The target is a response regulatory domain-containing protein from Rhizobiaceae. Its site is a largely helical patch where hydrophobic side chains lie beside several acidic ones, with loops at the edge.

Target sequence: MPETKTILVLEDDGLLAMDMEDFLLDEGYAVLGPFSTITRALEALGKAAVDFAIVDLNLNGLFSFPVIDALQERGIPLIVCSGYAELPEIKARLSGLPLLPKPWNAARLSSLIETVFINGTQAS

Starting nanobody (VHH) sequence: QLQLVESGGGLVQAGGSMRLSCAASRNIDIIYMGWHRQAPGKQRELVAKIGRRRTAYADSVKGRFTISRDNTKNTVYLQMNSLKVEDTAVYYCAALDSRTGESYWGQGTQVTVSS

Computed backbone of the complex, before any changes:
């Protein structure tokens, strides 16, 4: 059987987190998390193998760059969930990263997973 | 335009019980619903949530609160037992519209637990 891929999820909204977890499980992934804090996500990253990550940029006013940076250092492909009105300097730090607008929907997320995680042909 | 209609709040003595209800005003595909609360001077916190396959609770209410749902009415209930003064808060119903990914919130209902 093909090995199950594990996706780390960082999202502080409880209903969105539950919805995303259910979607990923239905698609055949294992889910690490969902975590609601940077600290818990970083702890888990230190203990478990992670194939992909989906991370919310803004965690109730705290930006998730420490987690984003850690994922990039390890070469783990990621998708960043972002709100509409991000400051220009924040957008510059996100340059080149796959972005998923919030609120997400299943069609958009499925498309990004396919192009970013599975195919890897549209990473730029 | 989706409206969440909360009911059941009020005043209760510590140790008592209370049941909150929240109904969606439209018959749409609402799979994820839950309750948050906000005490004066504190951040709003998740209390309980219910989704397609499972429920989840904040540690502070586990064993005392139970979330349940009537799937035929798009209605969620929060049964609150063994109430404590620190449970005093405005309780907000929330729902996620699974078709659009939009979250909706009720106006809140006050729960006051007196010693």
């Amino acid at each position: 059987m093909p090995e199950t891929k594990t996706i780390l999820v960082l999202e502080d909204d409880g209903l969105l987190a539950m919805d995303m977890e259910d979607f990923l499980l239905d698609e055949g992934y294992a889910v690490l998390g969902p975590f609601s804090t940077i600290t818990r996500a970083l702890e888990a990253l230190g203990k478990a193998a992670v194939d992909f990550a989906i991370v919310d940029l803004n965690l109730n006013g705290l930006f998730s760059f420490p987690v984003i940076d850690a994922l990039q250092e390890r070469g783990i492909p990621l998708i960043v969930c972002s709100g509409y009105a991000e400051l220009p300097e924040i957008k510059a730090r996100l340059s080149g990263l796959p972005l998923l607008p919030k609120p997400w929907n299943a069609a958009r997320l499925s498309s990004l997973i396919e192009t970013v995680f599975i195919n890897g042909t549209q990473a730029s | 335009q989706l409206q969440l209609v909360e009911s059941g709040g009020g005043l209760v003595q510590a140790g008592g019980s209370m049941r909150l209800s929240c109904a969606a005003s439209r018959n749409i595909d609402i799979i994820y619903m839950g309750w948050h609360r906000q005490a004066p001077g504190k951040q709003r916190e998740l209390v309980a949530k219910i989704g397609r396959r499972r429920t989840a609770y904040a540690d502070s209410v586990k064993g005392r609160f139970t979330i349940s749902r009537d799937n035929t009415k798009n209605t969620v209930y929060l049964q609150m037992n063994s109430l404590k003064v620190e449970d005093t808060a405005v309780y907000y119903c929330a729902a996620l519209d699974s078709r659009t990914g939009e979250s909706y919130w009720g106006q809140g209902t006050q729960v006051t637990v007196s010693s």

Numbering runs sequentially along each chain, not by an antibody scheme. All structures and outcomes here come from computation, and none was measured in an assay. Each step makes a replacement in the incumbent, the best design so far.

At the start, the binder's Tyr32, Lys49 and Leu96 gather around target Leu15, while its Arg53 and Arg54 pair with acidic side chains.

Binder Gly101 in CDR3 only grazes target Leu16, Pro103 and Trp104. What does G101A do?

Predicted binding is about the same, and the incumbent stays. Alanine just brushes Leu16, so a methyl group seems too short to add anything useful.

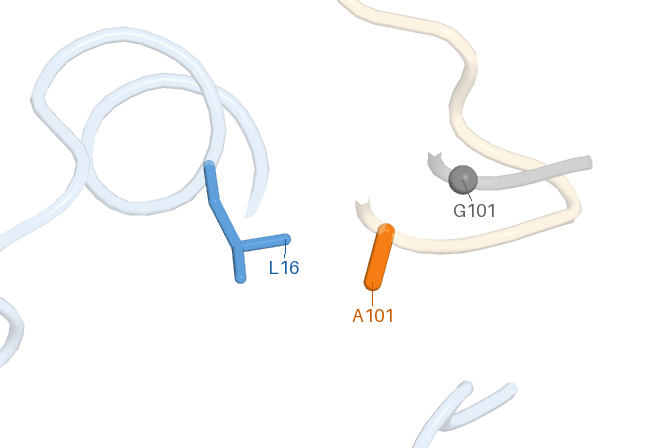
G101A near target Leu16, with the old binder laid onto the new pose; close-ups show the old side chain gray, the new one orange and target residues blue. Only one of the repeated predictions is pictured each time, with dashes for its possible hydrogen bonds; the text follows the consensus of the predictions, so the two can differ.

Binder Gly34 in CDR1 has marginal contact with target Leu15. How does G34V fare?

It falls far behind in the prediction. The variant cannot be placed reliably on the target, perhaps because a branched side chain does not fit here.

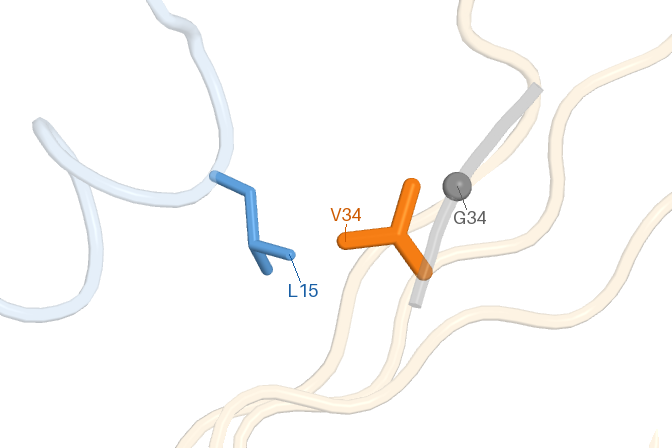
G34V beside target Leu15.

What happens with G51H, which replaces a CDR2 glycine that skims target Met18?

Predicted binding is much weaker, and glycine stays. No dependable complex emerges, so crowding by the ring is only a guess.

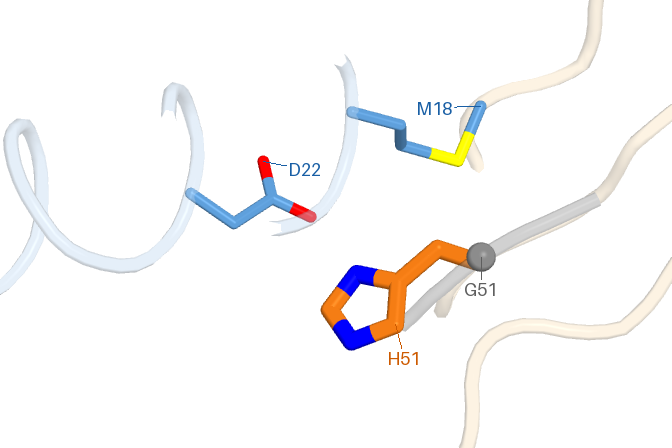
G51H with target Met18 and Asp22.

Binder Arg54 in CDR2 rests against target Met18 and forms salt bridges with Glu21 and Asp22. What follows from R54Y?

The variant badly underperforms in silico, and its position on the target is uncertain. Tyrosine could still cover methionine, but it lacks the positive charge that probably matters beside two carboxylates.

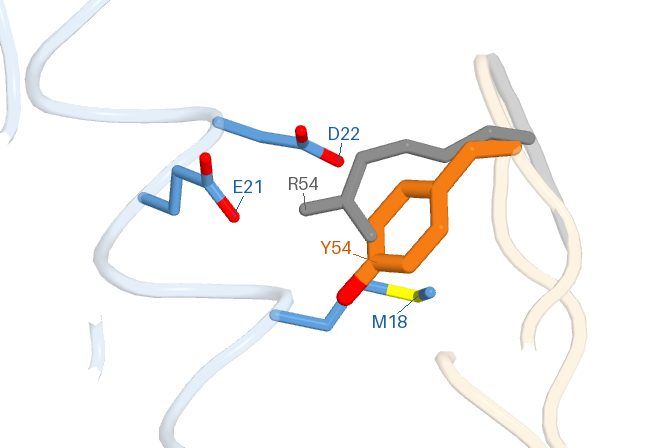
R54Y laid onto the earlier pose, with target Met18, Glu21 and Asp22.

Its CDR2 neighbour Arg53 makes a salt bridge with target Asp26. How does R53G compare with the incumbent?

It is predicted to bind worse. No clear binding mode is found, and either the lost charge pair or a more flexible loop could be responsible.

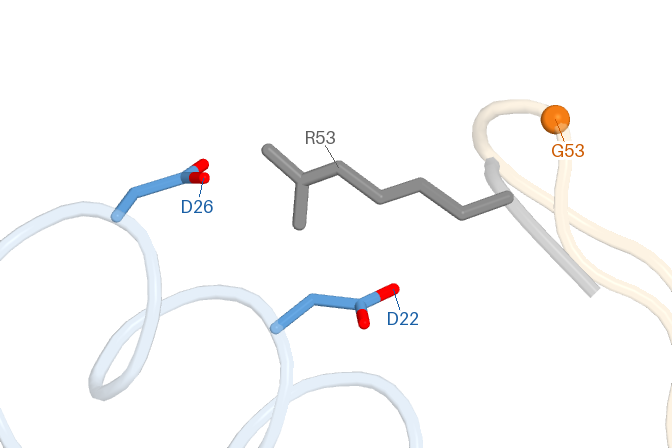
R53G with target Asp22 and Asp26.

Binder Met33 in CDR1 hardly reaches target Leu15. What is the effect of M33D?

The replacement is predicted to diminish binding and leaves the docking unresolved. So faint a contact explains little, though a new negative charge may disturb local packing or repel this acidic site.

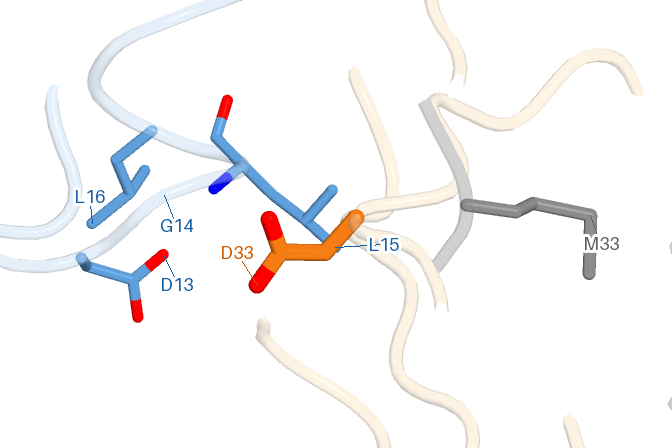
M33D laid onto the earlier pose, with target Asp13, Gly14, Leu15 and Leu16.

At the base of CDR3, Ala94 lightly touches target Leu15. How does A94Y turn out?

It is predicted to bind far worse. There is no trustworthy model of the complex, but a large ring may simply lack room where a methyl fits.

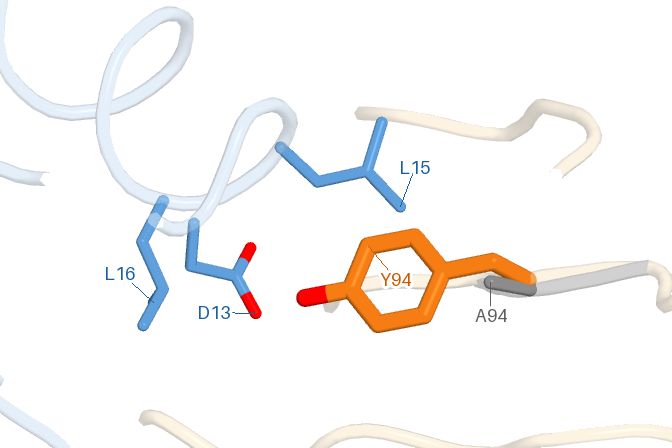
A94Y laid onto the earlier pose, with target Asp13, Leu15 and Leu16.

Binder Tyr32 in CDR1 lies across target Leu15, Met18, Asp19 and Asp22, and hydrogen bonds to Asp22. What does Y32H bring?

Predicted binding is far weaker, with no settled arrangement of the two proteins. The smaller, more polar histidine probably matches neither the coverage nor the reach of tyrosine.

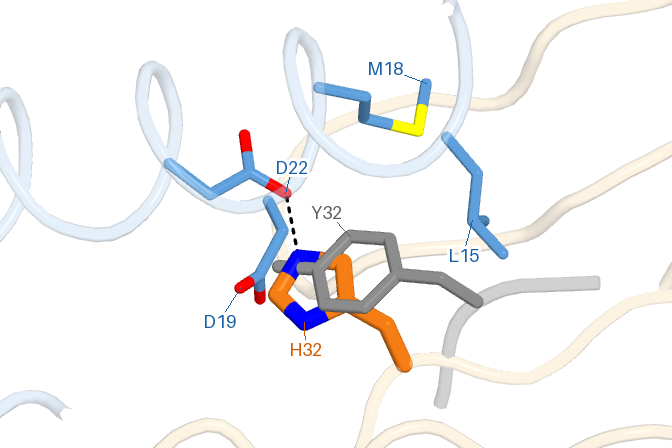
Y32H with target Leu15, Met18, Asp19 and Asp22.

What about R54L, at the CDR2 arginine that contacts target Met18 and pairs with Glu21 and Asp22?

It comes out far behind in the prediction, and the starting design remains the incumbent. Like tyrosine, leucine yields no convincing complex, which suggests that hydrophobic contact cannot stand in for the salt bridges.

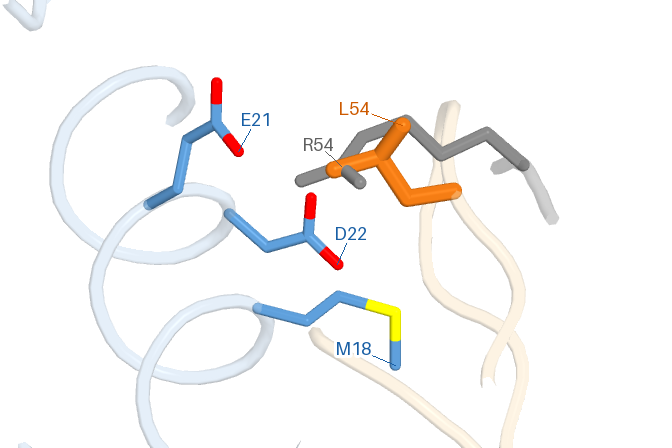
R54L with target Met18, Glu21 and Asp22.

In CDR3, Gly101 still only skirts target Leu16, Pro103 and Trp104. How does G101R fare?

It outperforms the starting design in silico and becomes the incumbent. Arg101 forms a salt bridge with target Asp19 and leans on Trp104, while binder Ser103 gains a hydrogen bond to target Asp13. Arginine appears to supply the reach and charge that alanine lacks.

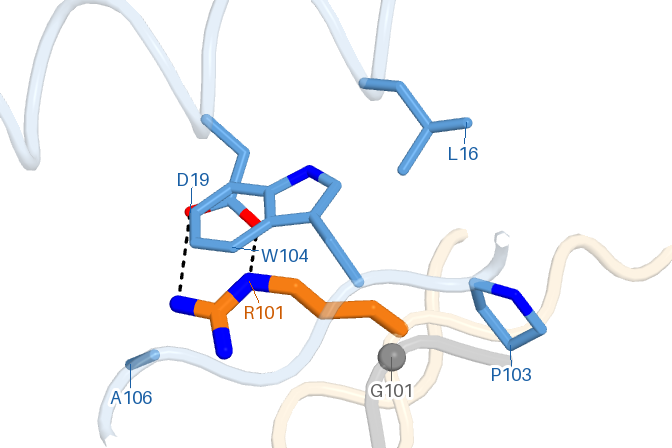
G101R with target Leu16, Asp19, Pro103, Trp104 and Ala106.

Binder Tyr32 covers target Leu15, Met18, Asp19 and Asp22, with a hydrogen bond to the last. What happens when Y32F removes its hydroxyl?

Predicted binding is weaker, so tyrosine stays. Phenylalanine touches the same residues but loses the hydrogen bond, the likely cause of the drop. Added packing of binder Arg54 against target Glu21, and of binder Arg101 against target Leu16, does not compensate.

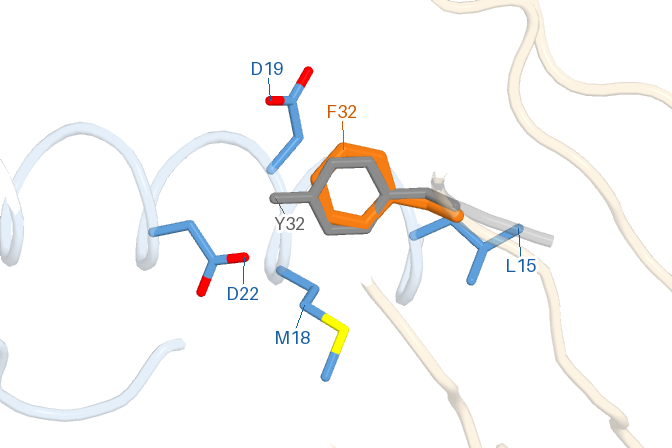
Y32F with target Leu15, Met18, Asp19 and Asp22.

Binder Gly51 sits at the fringe of target Met18. What does G51P do?

It is predicted to diminish binding sharply, and no reliable placement results. Proline restricts the backbone and may forbid a CDR2 shape that glycine allows.

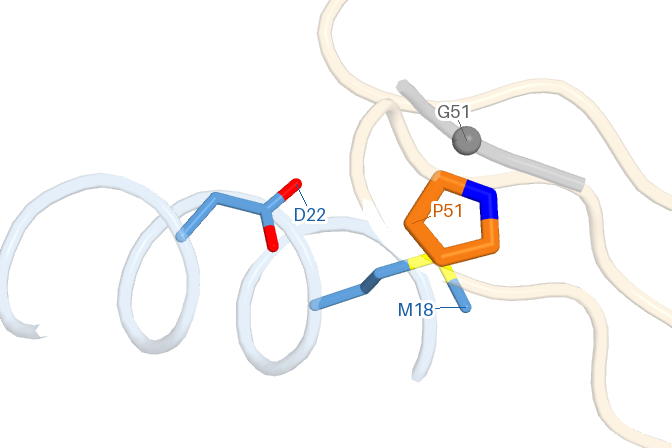
G51P laid onto the earlier pose, with target Met18 and Asp22.

How does G51T fare, with a small polar side chain replacing that glycine's glancing contact with target Met18?

This variant lands far behind in the prediction. Its binding geometry is undetermined, but even a modest branched side chain may be too much here.

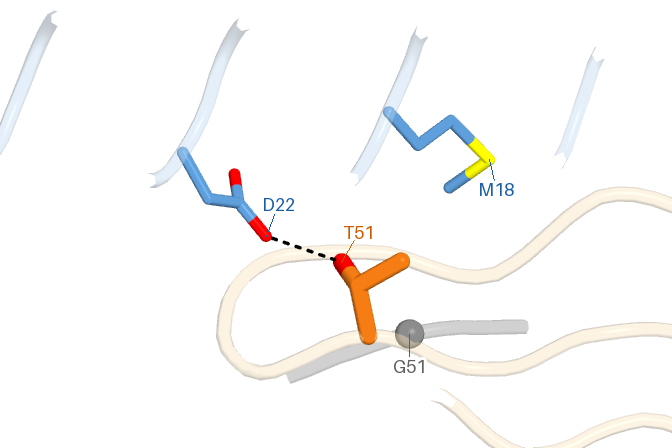
G51T with target Met18 and Asp22.

What of G51M, which puts a flexible, unbranched side chain where the glycine brushes target Met18?

Predicted binding is again much weaker, without a credible complex. Histidine, proline, threonine and methionine differ widely yet fare alike, pointing to a need for glycine's small size or backbone freedom.

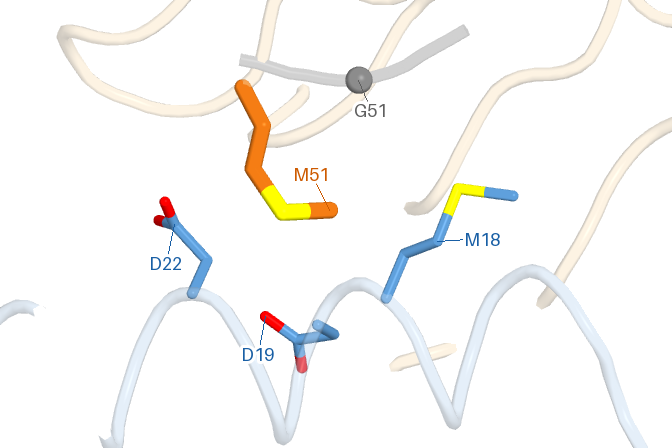
G51M with target Met18, Asp19 and Asp22.

The incumbent's Arg101 pairs with target Asp19 and lies against Trp104. What is the effect of R101Y?

It is predicted to bind much worse. Tyrosine contacts target Leu16, Pro103 and Trp104, and binder Tyr32 gains a hydrogen bond to target Asp19. However, the salt bridge to Asp19 disappears, as does one between binder Arg52 and target Asp26. The added contacts seem a poor trade for those charge pairs.

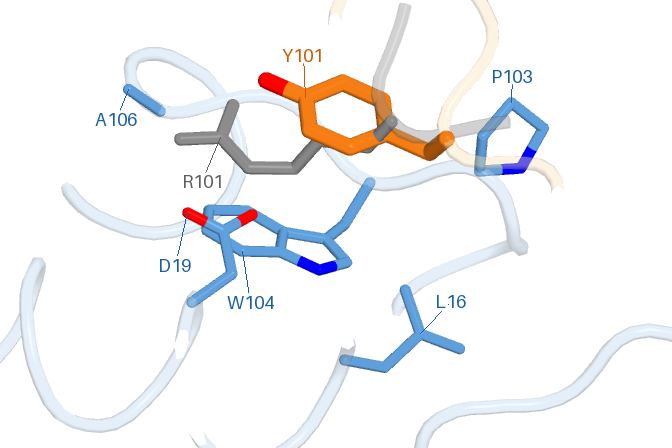
R101Y with target Leu16, Asp19, Pro103, Trp104 and Ala106.

How does R101L compare, replacing the same arginine that spans target Asp19 and Trp104?

It underperforms heavily in silico, and arginine is kept. The model finds no firm placement, consistent with hydrophobic bulk being no substitute for a long, charged side chain.

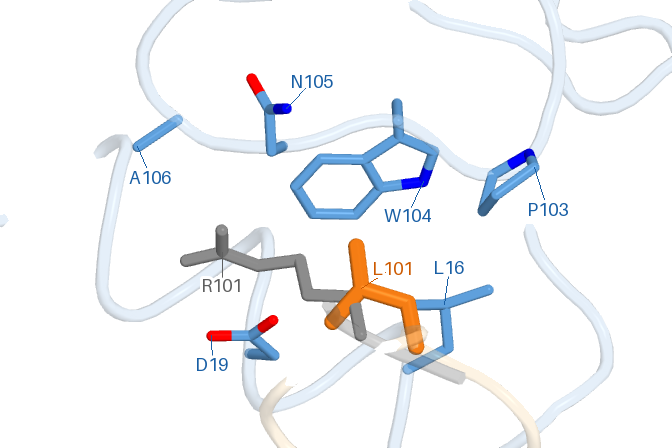
R101L with target Leu16, Asp19, Pro103, Trp104, Asn105 and Ala106.

Binder Thr55 in CDR2 scarcely meets target Met18. What does T55S do?

Predicted binding is essentially unchanged, and the incumbent keeps threonine. Serine makes no consistent target contact, so the missing methyl probably contributes little.

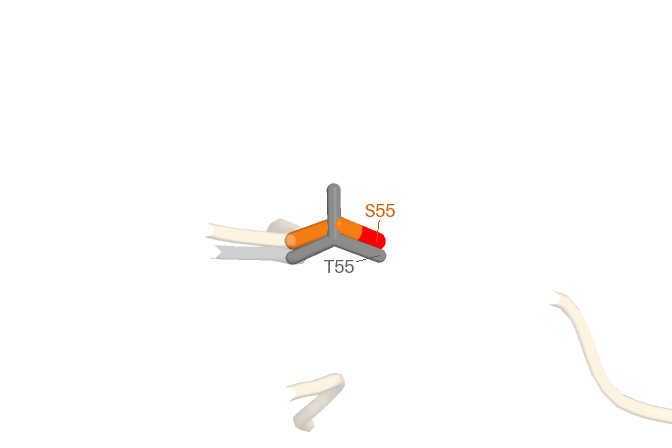
T55S, with no target residue close enough to be drawn.

Binder Ser103 in CDR3 hydrogen bonds to target Asp13. What follows from S103Y?

It comes out ahead in the prediction and is carried forward. Tyrosine also hydrogen bonds to Asp13, and it packs against both Asp13 and Leu15. Elsewhere, the binder's framework Leu46 meets target Gly14 and binder Arg53 settles against target Asp22 and Leu25, though binder Arg54 loses its salt bridge to Asp22. The gain plausibly comes from covering more surface while preserving the polar contact.

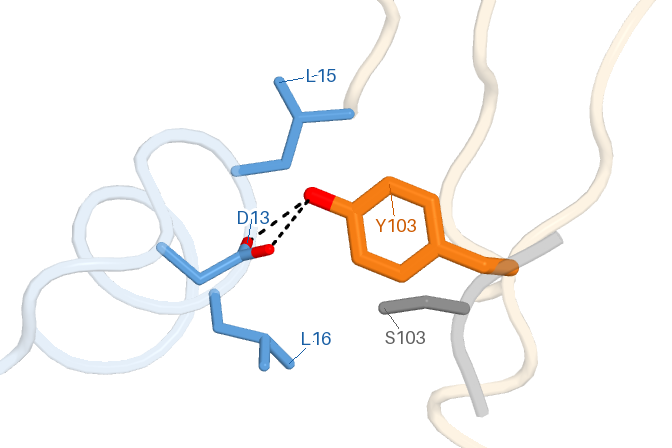
S103Y with target Asp13, Leu15 and Leu16.

Binder Leu96 in CDR3 nestles against target Leu15, Leu16 and Asp19. How does L96W fare?

It is predicted to boost binding and joins the incumbent. Tryptophan retains those contacts and adds a hydrogen bond to Asp19, while binder Arg101 no longer rests on target Leu16. A broad ring carrying an NH donor likely suits this spot, where leucines adjoin a carboxylate.

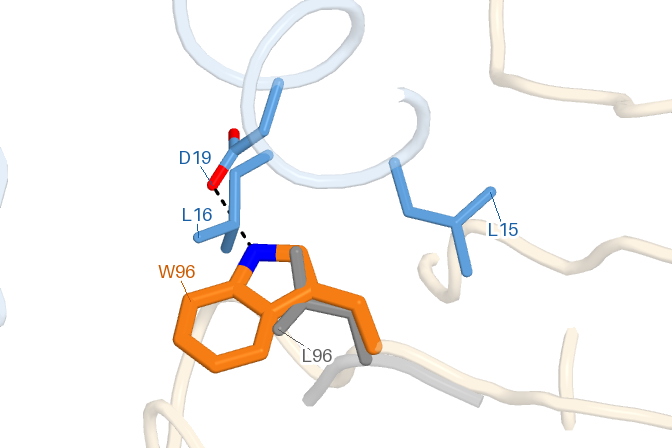
L96W with target Leu15, Leu16 and Asp19.

The best design overall is L96W+G101R+S103Y. Its predicted binding is far stronger than that of the starting nanobody, and its interface is modelled with confidence.

Final sequence: QLQLVESGGGLVQAGGSMRLSCAASRNIDIIYMGWHRQAPGKQRELVAKIGRRRTAYADSVKGRFTISRDNTKNTVYLQMNSLKVEDTAVYYCAAWDSRTREYYWGQGTQVTVSS

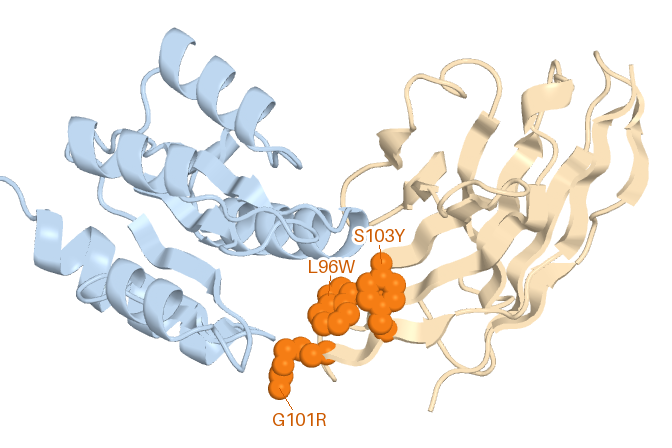
The whole final complex, with the target pale blue, the binder pale orange and the side chains of L96W+G101R+S103Y as orange spheres.

Against this target, the predictions favor aromatic side chains that cover the hydrophobic patch around Leu15 while hydrogen bonding to a neighbouring aspartate. Binder Tyr32, Trp96 and Tyr103 do this with target Asp22, Asp19 and Asp13, respectively. Beside them, the binder's Leu46 and Lys49 contact target Gly14, with the lysine bonding to its backbone.

They also favor positive charge. The CDR2 run of Arg52, Arg53 and Arg54 engages the target's acidic cluster of Glu21, Asp22 and Asp26. Arginine is the best residue tried at binder position 101, although in the final complex it lies against target Pro103, Trp104 and Asn105 without its earlier salt bridge, so its value may not rest on that pairing alone.

The predictions argue against replacing binder Arg53, Arg54 or Arg101 with neutral residues, giving up the Tyr32 hydroxyl, or putting an acid at Met33. They also favor keeping the binder's Gly34, Gly51 and Ala94 small: slight contact with the target does not mean there is room for a larger side chain.